The target was an HTH luxR-type domain-containing protein from the Terrabacteria group, possibly a single domain of it.

Target sequence: MRGTVEGQSFVDPNVAGKLLSGYAAVSAPQPTATHYHLSEREGDILRLLAQGLSNADIAAQLFLTEGTVRNYTSEIFKKLGVSDRTQAAVVALKFGLVEI

Starting antibody Fv, numbered sequentially along each chain: VH: EVQLQESGPSLVKPSQTLSLTCSVTGDSITDGAWSWIRKFPGNKLEYMGYINDGGSTDYHPSLKSRISITRDTSKNQYYLQLNSVTTEDTATYYCARLVSGYWGQGTSVTVSS VL: DIVLTQSPATLSVTPGDSVSLSCRASQSVDFFLHWYQQKSHESPRLLIKYASVRNSGIPSRFSGSGSGTDFTLSINSVETEDFGMYFCQQTYDKTVTFGGGTKLEIK

Predicted complex (target, then binder):
């Protein structure tokens, strides 16, 4: 990635905090990336998205066009049953679909 | 499931052009960034460049004046041309999809008169 | 170019030992640092991506840590199949670079 890394792309601290601090659930099987039928590339993109990278940042880091990343994010949203990247990031972190 | 395979000559004379082909199966080369990487005697790896989903290329600055990476999407192949080779270009050449674990098996190229 | 310096150049160990391999970057690469294993006559095998994420199918004895400029690959209880070369790679910059490698060999 060119450009600054000091500000780091990352998930909104309030979202991360709520996911970590208030949600010790009695165990039920958690969905997995395989459960949602995410490809390895889609999982990588979801991870970067959950870390707060924009589509432009993700494209730069994966050496892809932004259009291709947009297509991937659209497909990821469909597979996760969400409508935007904030919802996708929340689902990814809530169910441990990606490592941060 | 994604497989890459290098092909081309194993011996090239100095000052000639090295031409290699990477054949890809299991994925479309219009989906991803597709690179050439070489390993010199002594185990030094050097990234050479890529061609991406949109057909844009980028090359290592040390090779920029003599390298070309192209593709044929109908054959799902991409290509390396390295002009004006010297014995210092002797290496094992790999094709690989960037930011992934998919590499070809490698092809050994010797530059010798 | 971002220079990746791997140390030590060679590690001689007995199977069952635990080891750590170092990769130091000449400038921050954030978490865009990846680890590969390469055995004789084989292509590189991706072990760890994004500093700490094991690639699919990689045994849990492999782990990665670090960020910025200092990165570590750890192998807990080395097995005979683990001997070979280990390379780090950064993809932070568009000019991708590799470390010089660490050879893991049997004592």
């Amino acid at each position: 990635m060119r450009g600054t890394v000091e500000g780091q792309s990352f998930v909104d601290p309030n979202v991360a905090g709520k996911l970590l601090s208030g949600y010790a659930a009695v165990s039920a099987p958690q969905p997995t990336a395989t459960h949602y039928h995410l490809s390895e590339r889609e999982g990588d993109i979801l991870r970067l998205l959950a870390q707060g990278l924009s589509n432009a940042d993700i494209a730069a880091q994966l050496f892809l066009t932004e259009g291709t990343v947009r297509n991937y994010t659209s497909e990821i949203f469909k597979k996760l049953g969400v409508s935007d990247r904030t919802q996708a990031a929340v689902v990814a972190l809530k169910f441990g679909l990606v490592e941060i | 499931e994604v497989q890459l395979q290098e092909s081309g000559p194993s011996l090239v004379k100095p000052s000639q052009t090295l031409s290699l082909t990477c054949s890809v199966t299991g994925d479309s080369i219009t989906d991803g960034a597709w690179s050439w990487i070489r390993k010199f005697p002594g185990n030094k790896l050097e990234y050479m460049g890529y061609i991406n989903d949109g057909g844009s290329t980028d090359y290592h600055p040390s090779l920029k004046s003599r390298i070309s990476i192209t593709r044929d999407t109908s054959k799902n192949q991409y290509y390396l041309q390295l002009n004006s080779v010297t014995t210092e270009d002797t290496a094992t050449y790999y094709c690989a999809r960037l930011v992934s674990g998919y590499w070809g098996q490698g092809t050994s190229v010797t530059v010798s008169s | 170019d971002i220079v990746l310096t791997q140390s030590p150049a060679t590690l001689s160990v007995t199977p069952g030992d635990s080891v750590s391999l170092s990769c130091r970057a000449s400038q921050s690469v954030d978490f865009f640092l990846h680890w590969y294993q390469q055995k004789s006559h084989e292509s590189p095998r991706l072990l760890i991506k994004y500093a700490s994420v094991r690639n699919s199918g990689i045994p849990s004895r492999f782990s990665g840590s670090g960020s910025g400029t200092d990165f570590t690959l750890s192998i807990n209880s080395v097995e005979t199949e683990d001997f070979g070369m280990y390379f780090c790679q950064q993809t932070y910059d568009k000019t991708v670079t590799f470390g010089g490698g660490t050879k893991l060999e049997i004592k």

Every contact and outcome here reflects how a structure prediction model saw the interface, and none was measured in a lab.

In the predictions, VL D93L appeared neutral for binding. The CDR-L3 aspartate had only grazed the target's F63. With leucine there, the backbone hydrogen-bonded to target Q61, and neighbouring VL K94 settled against target A60 and F63. These additions brought no net gain, and the starting design remained the baseline.

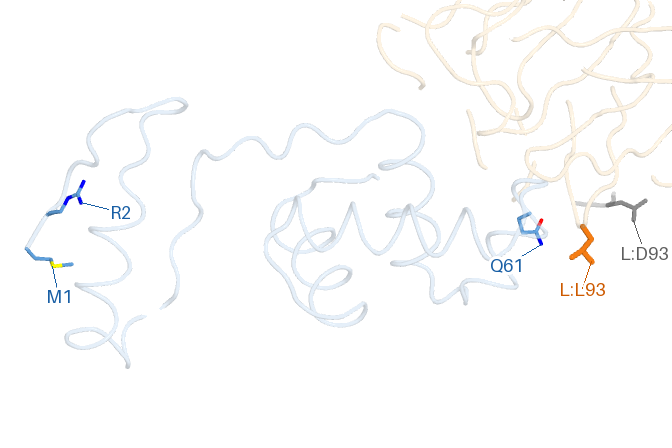
VL D93L near target M1, R2 and Q61, with the old side chain in gray, the new one in orange and target residues in blue. In every panel, a dashed line is a polar contact in that particular model; the text goes by what most predictions agree on, which may be fewer bonds.

The VH D53E swap sharply reduced predicted affinity. In CDR-H2, the aspartate had rested against target L64, T65 and T68, hydrogen-bonding to both threonines and to the T65 backbone. With glutamate, the complex could not be modelled reliably. The charge was unchanged, so the extra methylene probably carried the carboxylate beyond its partners.

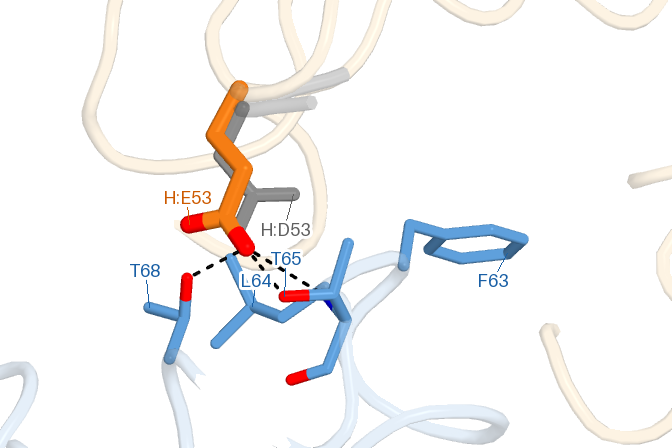
VH D53E with target F63, L64, T65 and T68.

Introducing VH D31R raised the predicted affinity. The CDR-H1 aspartate had hydrogen-bonded to target Y72. Arginine lay against that tyrosine, bonded to it through its own backbone, and reached target E75 to form a salt bridge. A long, positive side chain plausibly suited this aromatic and acidic patch better than a short acid. Elsewhere, the VH L98 backbone gained a hydrogen bond to target R41, while VH N52 lost its bond to the target's F63 backbone. This variant became the baseline.

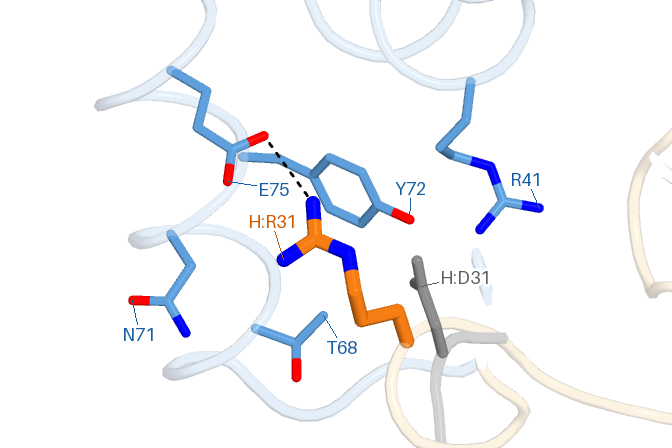
VH D31R with target R41, T68, N71, Y72 and E75.

As a variant of that baseline, VH G101R was predicted to be a weaker binder. The CDR-H3 glycine had been at the edge of contact with target E40. Arginine pressed against E40 without forming a salt bridge, and existing contacts disappeared: the VH Y102 hydrogen bond and VL K49 salt bridge to E40, and the packing of VL V53 on target E99. The bulky side chain seemed to displace better partners, and the swap was dropped.

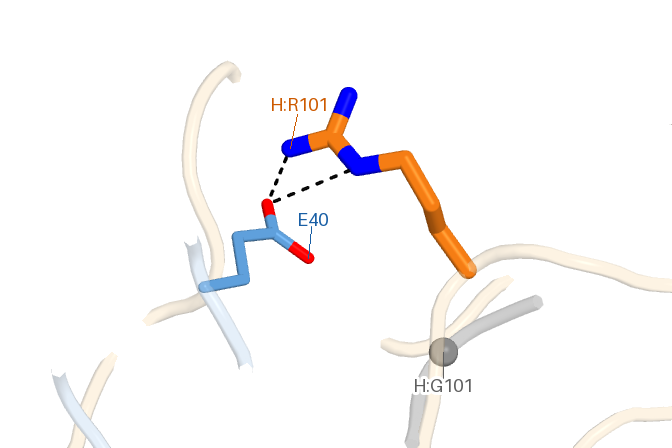
VH G101R beside target E40.

VL F32Q came next, and the result was a far looser binder than the baseline in the model. The CDR-L1 phenylalanine had sat against target L48 and Q61, whereas the glutamine variant gave no dependable pose. A flexible, polar side chain was probably a poor substitute for a flat ring covering the leucine, so phenylalanine stayed.

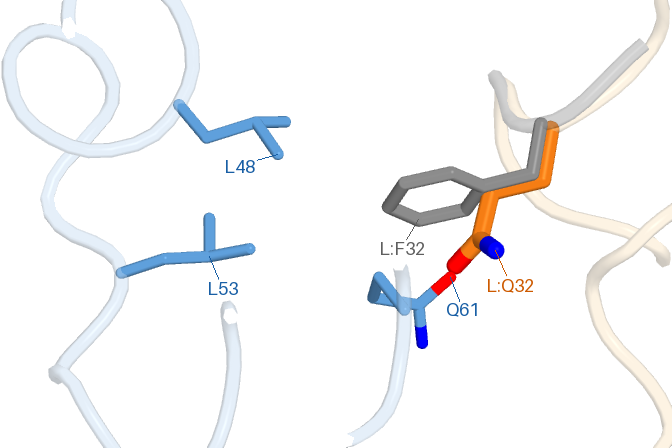
VL F32Q laid onto the baseline's pose, with target L48, L53 and Q61.

In the predictions, VH D53T appeared to compromise binding severely, and it was not kept. The aspartate's hydrogen bonds to target T65 and T68 gave way to a complex the model could not place with confidence. Threonine can hydrogen-bond too, but its branched, uncharged side chain probably could not match a carboxylate's reach and geometry.

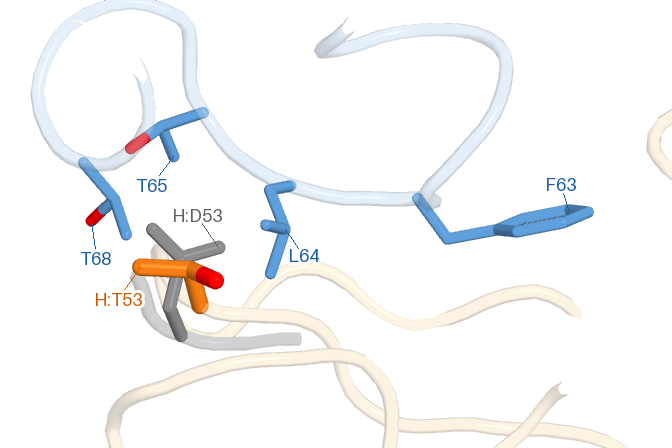
VH D53T laid onto the baseline's pose, with target F63, L64, T65 and T68.

The VL K94D swap reduced predicted affinity. The CDR-L3 lysine had made only glancing contact with target F63. Aspartate touched target G67 and hydrogen-bonded to the T68 backbone, but it did so with the Fv bound in a different pose. Those contacts therefore belonged to another, apparently poorer arrangement and could not be counted as additions to the existing interface. Lysine was retained.

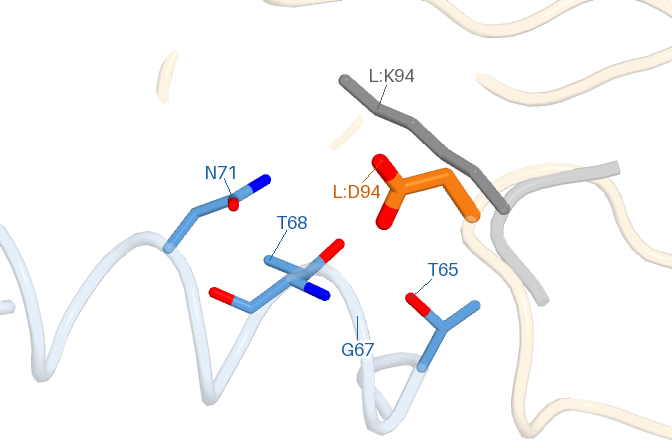
VL K94D with target T65, G67, T68 and N71, the baseline binder laid onto the variant's pose.

Introducing VH D53S greatly lowered the predicted affinity. Aspartate had held the target's L64, T65 and T68, and serine left no trustworthy model of the complex. A longer acid and both small alcohols had now fared badly here, suggesting that the site needed a carboxylate at just the distance aspartate provides. The baseline was unchanged.

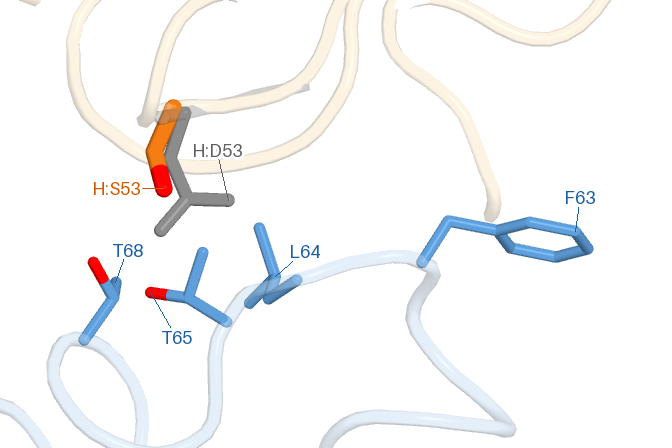
VH D53S laid onto the baseline's pose, with target F63, L64, T65 and T68.

As a variant of the baseline, VH V99E was modelled as a much weaker binder. This CDR-H3 valine had nestled against target L62 and F63, and with glutamate no convincing pose emerged. Although target R41 was nearby, the cost of putting a charge against hydrophobic side chains probably outweighed any attraction to it. Valine stayed.

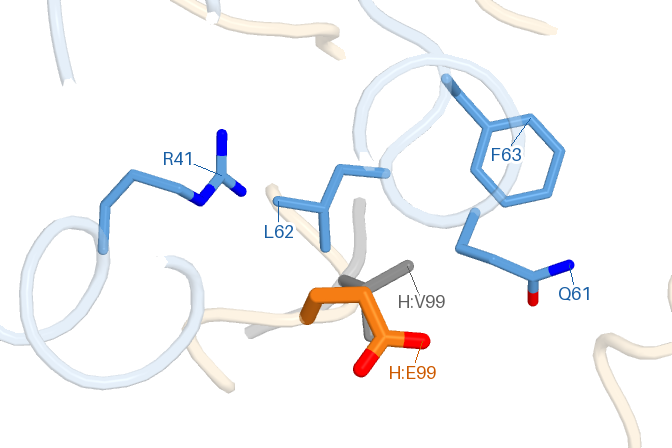
VH V99E laid onto the baseline's pose, with target R41, Q61, L62 and F63.

With VH R97W, the Fv was expected to bind far more loosely than the baseline. The CDR-H3 arginine had sat close to target R41, a pairing of like charges that looked unfavorable. Yet tryptophan left the binding mode unresolved. The arginine may have been useful near target E40, or the large ring may not have fitted at the base of the loop. The swap was discarded.

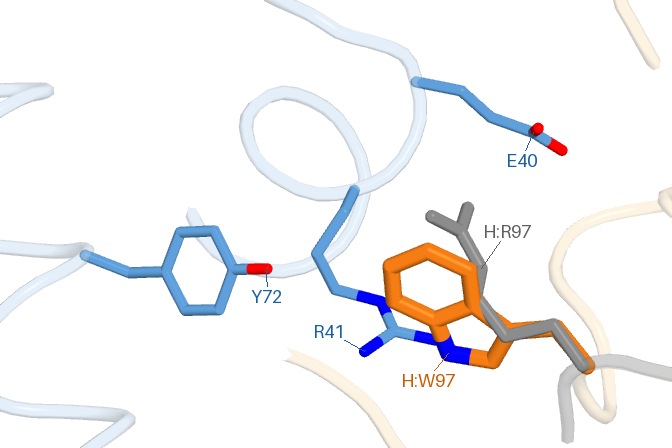
VH R97W laid onto the baseline's pose, with target E40, R41 and Y72.

In the predictions, VH Y102N appeared to damage binding badly and was also set aside. The tyrosine at the end of CDR-H3 had hydrogen-bonded to target E40, while the asparagine variant could not be positioned reliably. Asparagine was probably too short to reach E40, but losing the ring's support for the loop may have mattered as much or more.

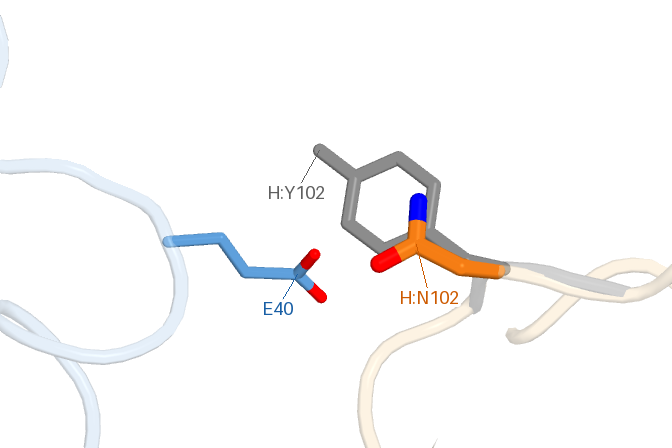
VH Y102N laid onto the baseline's pose, with target E40.

The VL D93N swap enhanced predicted affinity. Where aspartate had only brushed target F63, asparagine made a backbone hydrogen bond to target Q61, and VH N52 recovered its bond to the target's F63 backbone. Leucine had also removed the charge and made the Q61 bond, without benefit, so neither change alone explained the gain. A small, neutral, polar side chain may have suited the loop better, though leucine was tried on an earlier baseline. VH D31R + VL D93N became the baseline.

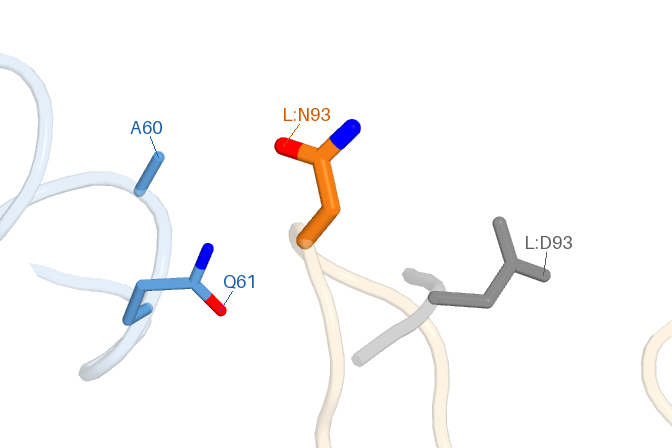
VL D93N with target A60 and Q61, the previous baseline laid onto the variant's pose.

Introducing VH R31D, which restored the starting residue, lowered the predicted affinity. Both residues lay against target Y72 and hydrogen-bonded to it, arginine through its backbone. With aspartate, however, the VH L98 backbone lost its bond to target R41. Arginine was thus preferred even though its salt bridge to target E75 was not seen in this baseline, suggesting that it also helped seat CDR-H3. It was kept.

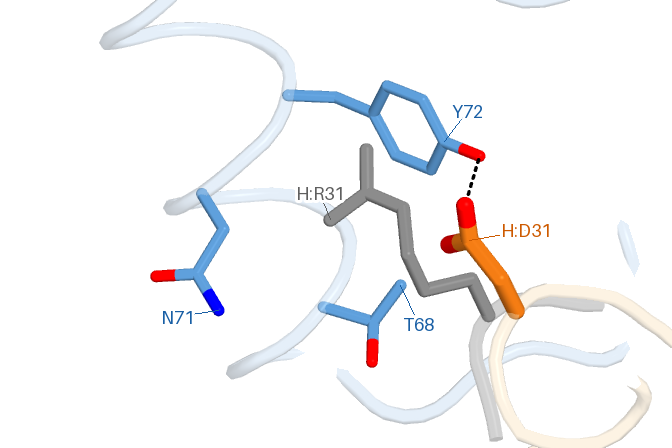
VH R31D with target T68, N71 and Y72.

As a variant of the baseline, VH D27S was a weaker predicted binder. Neither residue at this CDR-H1 position touched the target consistently. The variant even gained a salt bridge from VH R31 to target E75 and a hydrogen bond from the VH V99 backbone to target R41. The contacts did not explain the decline, and aspartate stayed.

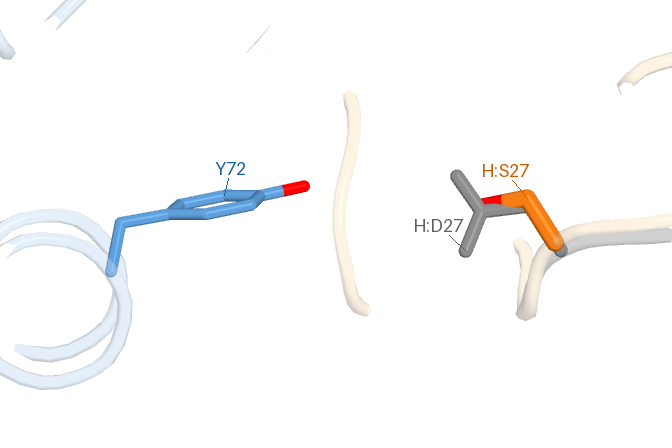
VH D27S with target Y72.

VL T91H gave a looser binder than the baseline in the model. The CDR-L3 threonine had leaned on target F63. Histidine kept that contact and added a hydrogen bond to the target's Q61 backbone, while VH R31 paired with target E75 and the VH V99 backbone bonded to target R41. These gains left the loss unexplained, though the larger ring may have crowded the space around F63. The swap was not carried forward.

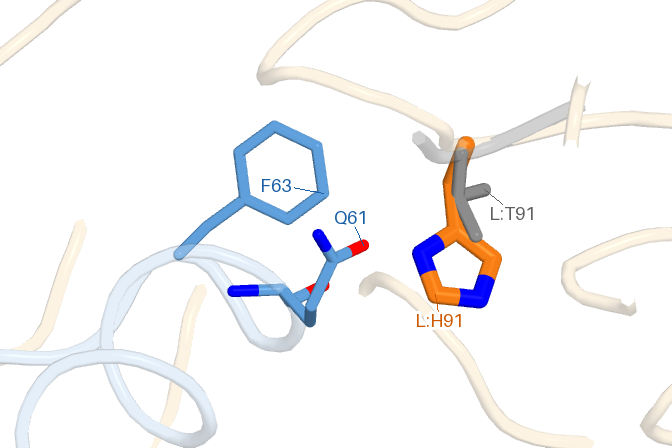
VL T91H with target Q61 and F63.

In the predictions, VH G32N appeared to boost binding. The CDR-H1 glycine had scarcely reached target L64, whereas asparagine hydrogen-bonded to target R41 and Y72. Its amide can both accept and donate hydrogen bonds, which plausibly let it bridge them. The VH V99 backbone also bonded to R41. The variant became the baseline despite losing the bonds from VH N52 to the target's F63 backbone and from VH Y102 to target E40.

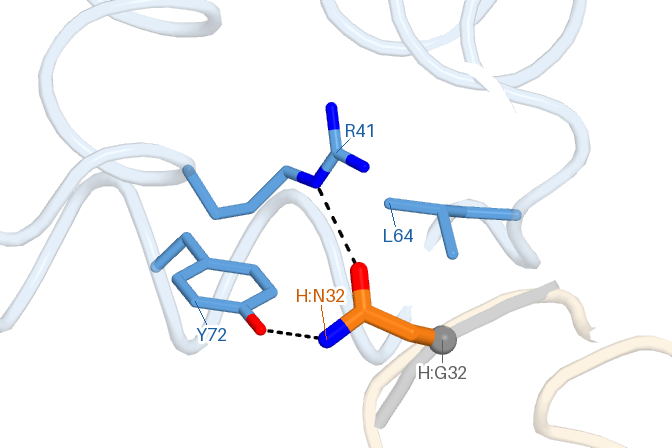
VH G32N with target R41, L64 and Y72.

The best design overall was VH D31R + VH G32N + VL D93N. It had a confidently modelled interface and was predicted to bind far better than the starting Fv.

Final sequence: VH: EVQLQESGPSLVKPSQTLSLTCSVTGDSITRNAWSWIRKFPGNKLEYMGYINDGGSTDYHPSLKSRISITRDTSKNQYYLQLNSVTTEDTATYYCARLVSGYWGQGTSVTVSS VL: DIVLTQSPATLSVTPGDSVSLSCRASQSVDFFLHWYQQKSHESPRLLIKYASVRNSGIPSRFSGSGSGTDFTLSINSVETEDFGMYFCQQTYNKTVTFGGGTKLEIK

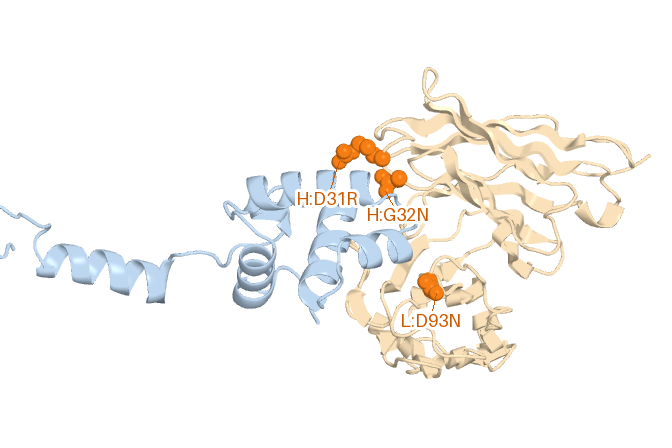
The final complex, with the target in pale blue, the binder in pale orange and side chains that differ from the start as orange spheres.

Taken together, the predictions favored a close, largely nonpolar fit around the target's F63, provided by VH A33, Y50, L98 and V99 and by VL T91 and V96. They also favored aromatic cover for target L48, from VL F31 and F32. Beside F63, target T65 and T68 called for aspartate at VH 53, with none of the tested alternatives coming close.

On the polar side, the predictions favored arginine at VH 31 for target Y72 and E75, and asparagine at VH 32 for target R41 and Y72, with the CDR-H3 backbone also holding R41. The target's acidic E40 was met by VH R97 and VL K49, the latter also pairing with target D44. Near target Q61, asparagine was the preferred residue at VL 93.

The changes to avoid were an acid at VH 99 or VL 94, loss of the ring at VL 32 or VH 102, and added bulk at VH 97, VH 101 or VL 91. VH D27 was also worth keeping despite having no steady contact. Extra contacts alone were a poor guide, and the predictions favored swaps that added polar partners while preserving the fit around target F63, T65 and T68.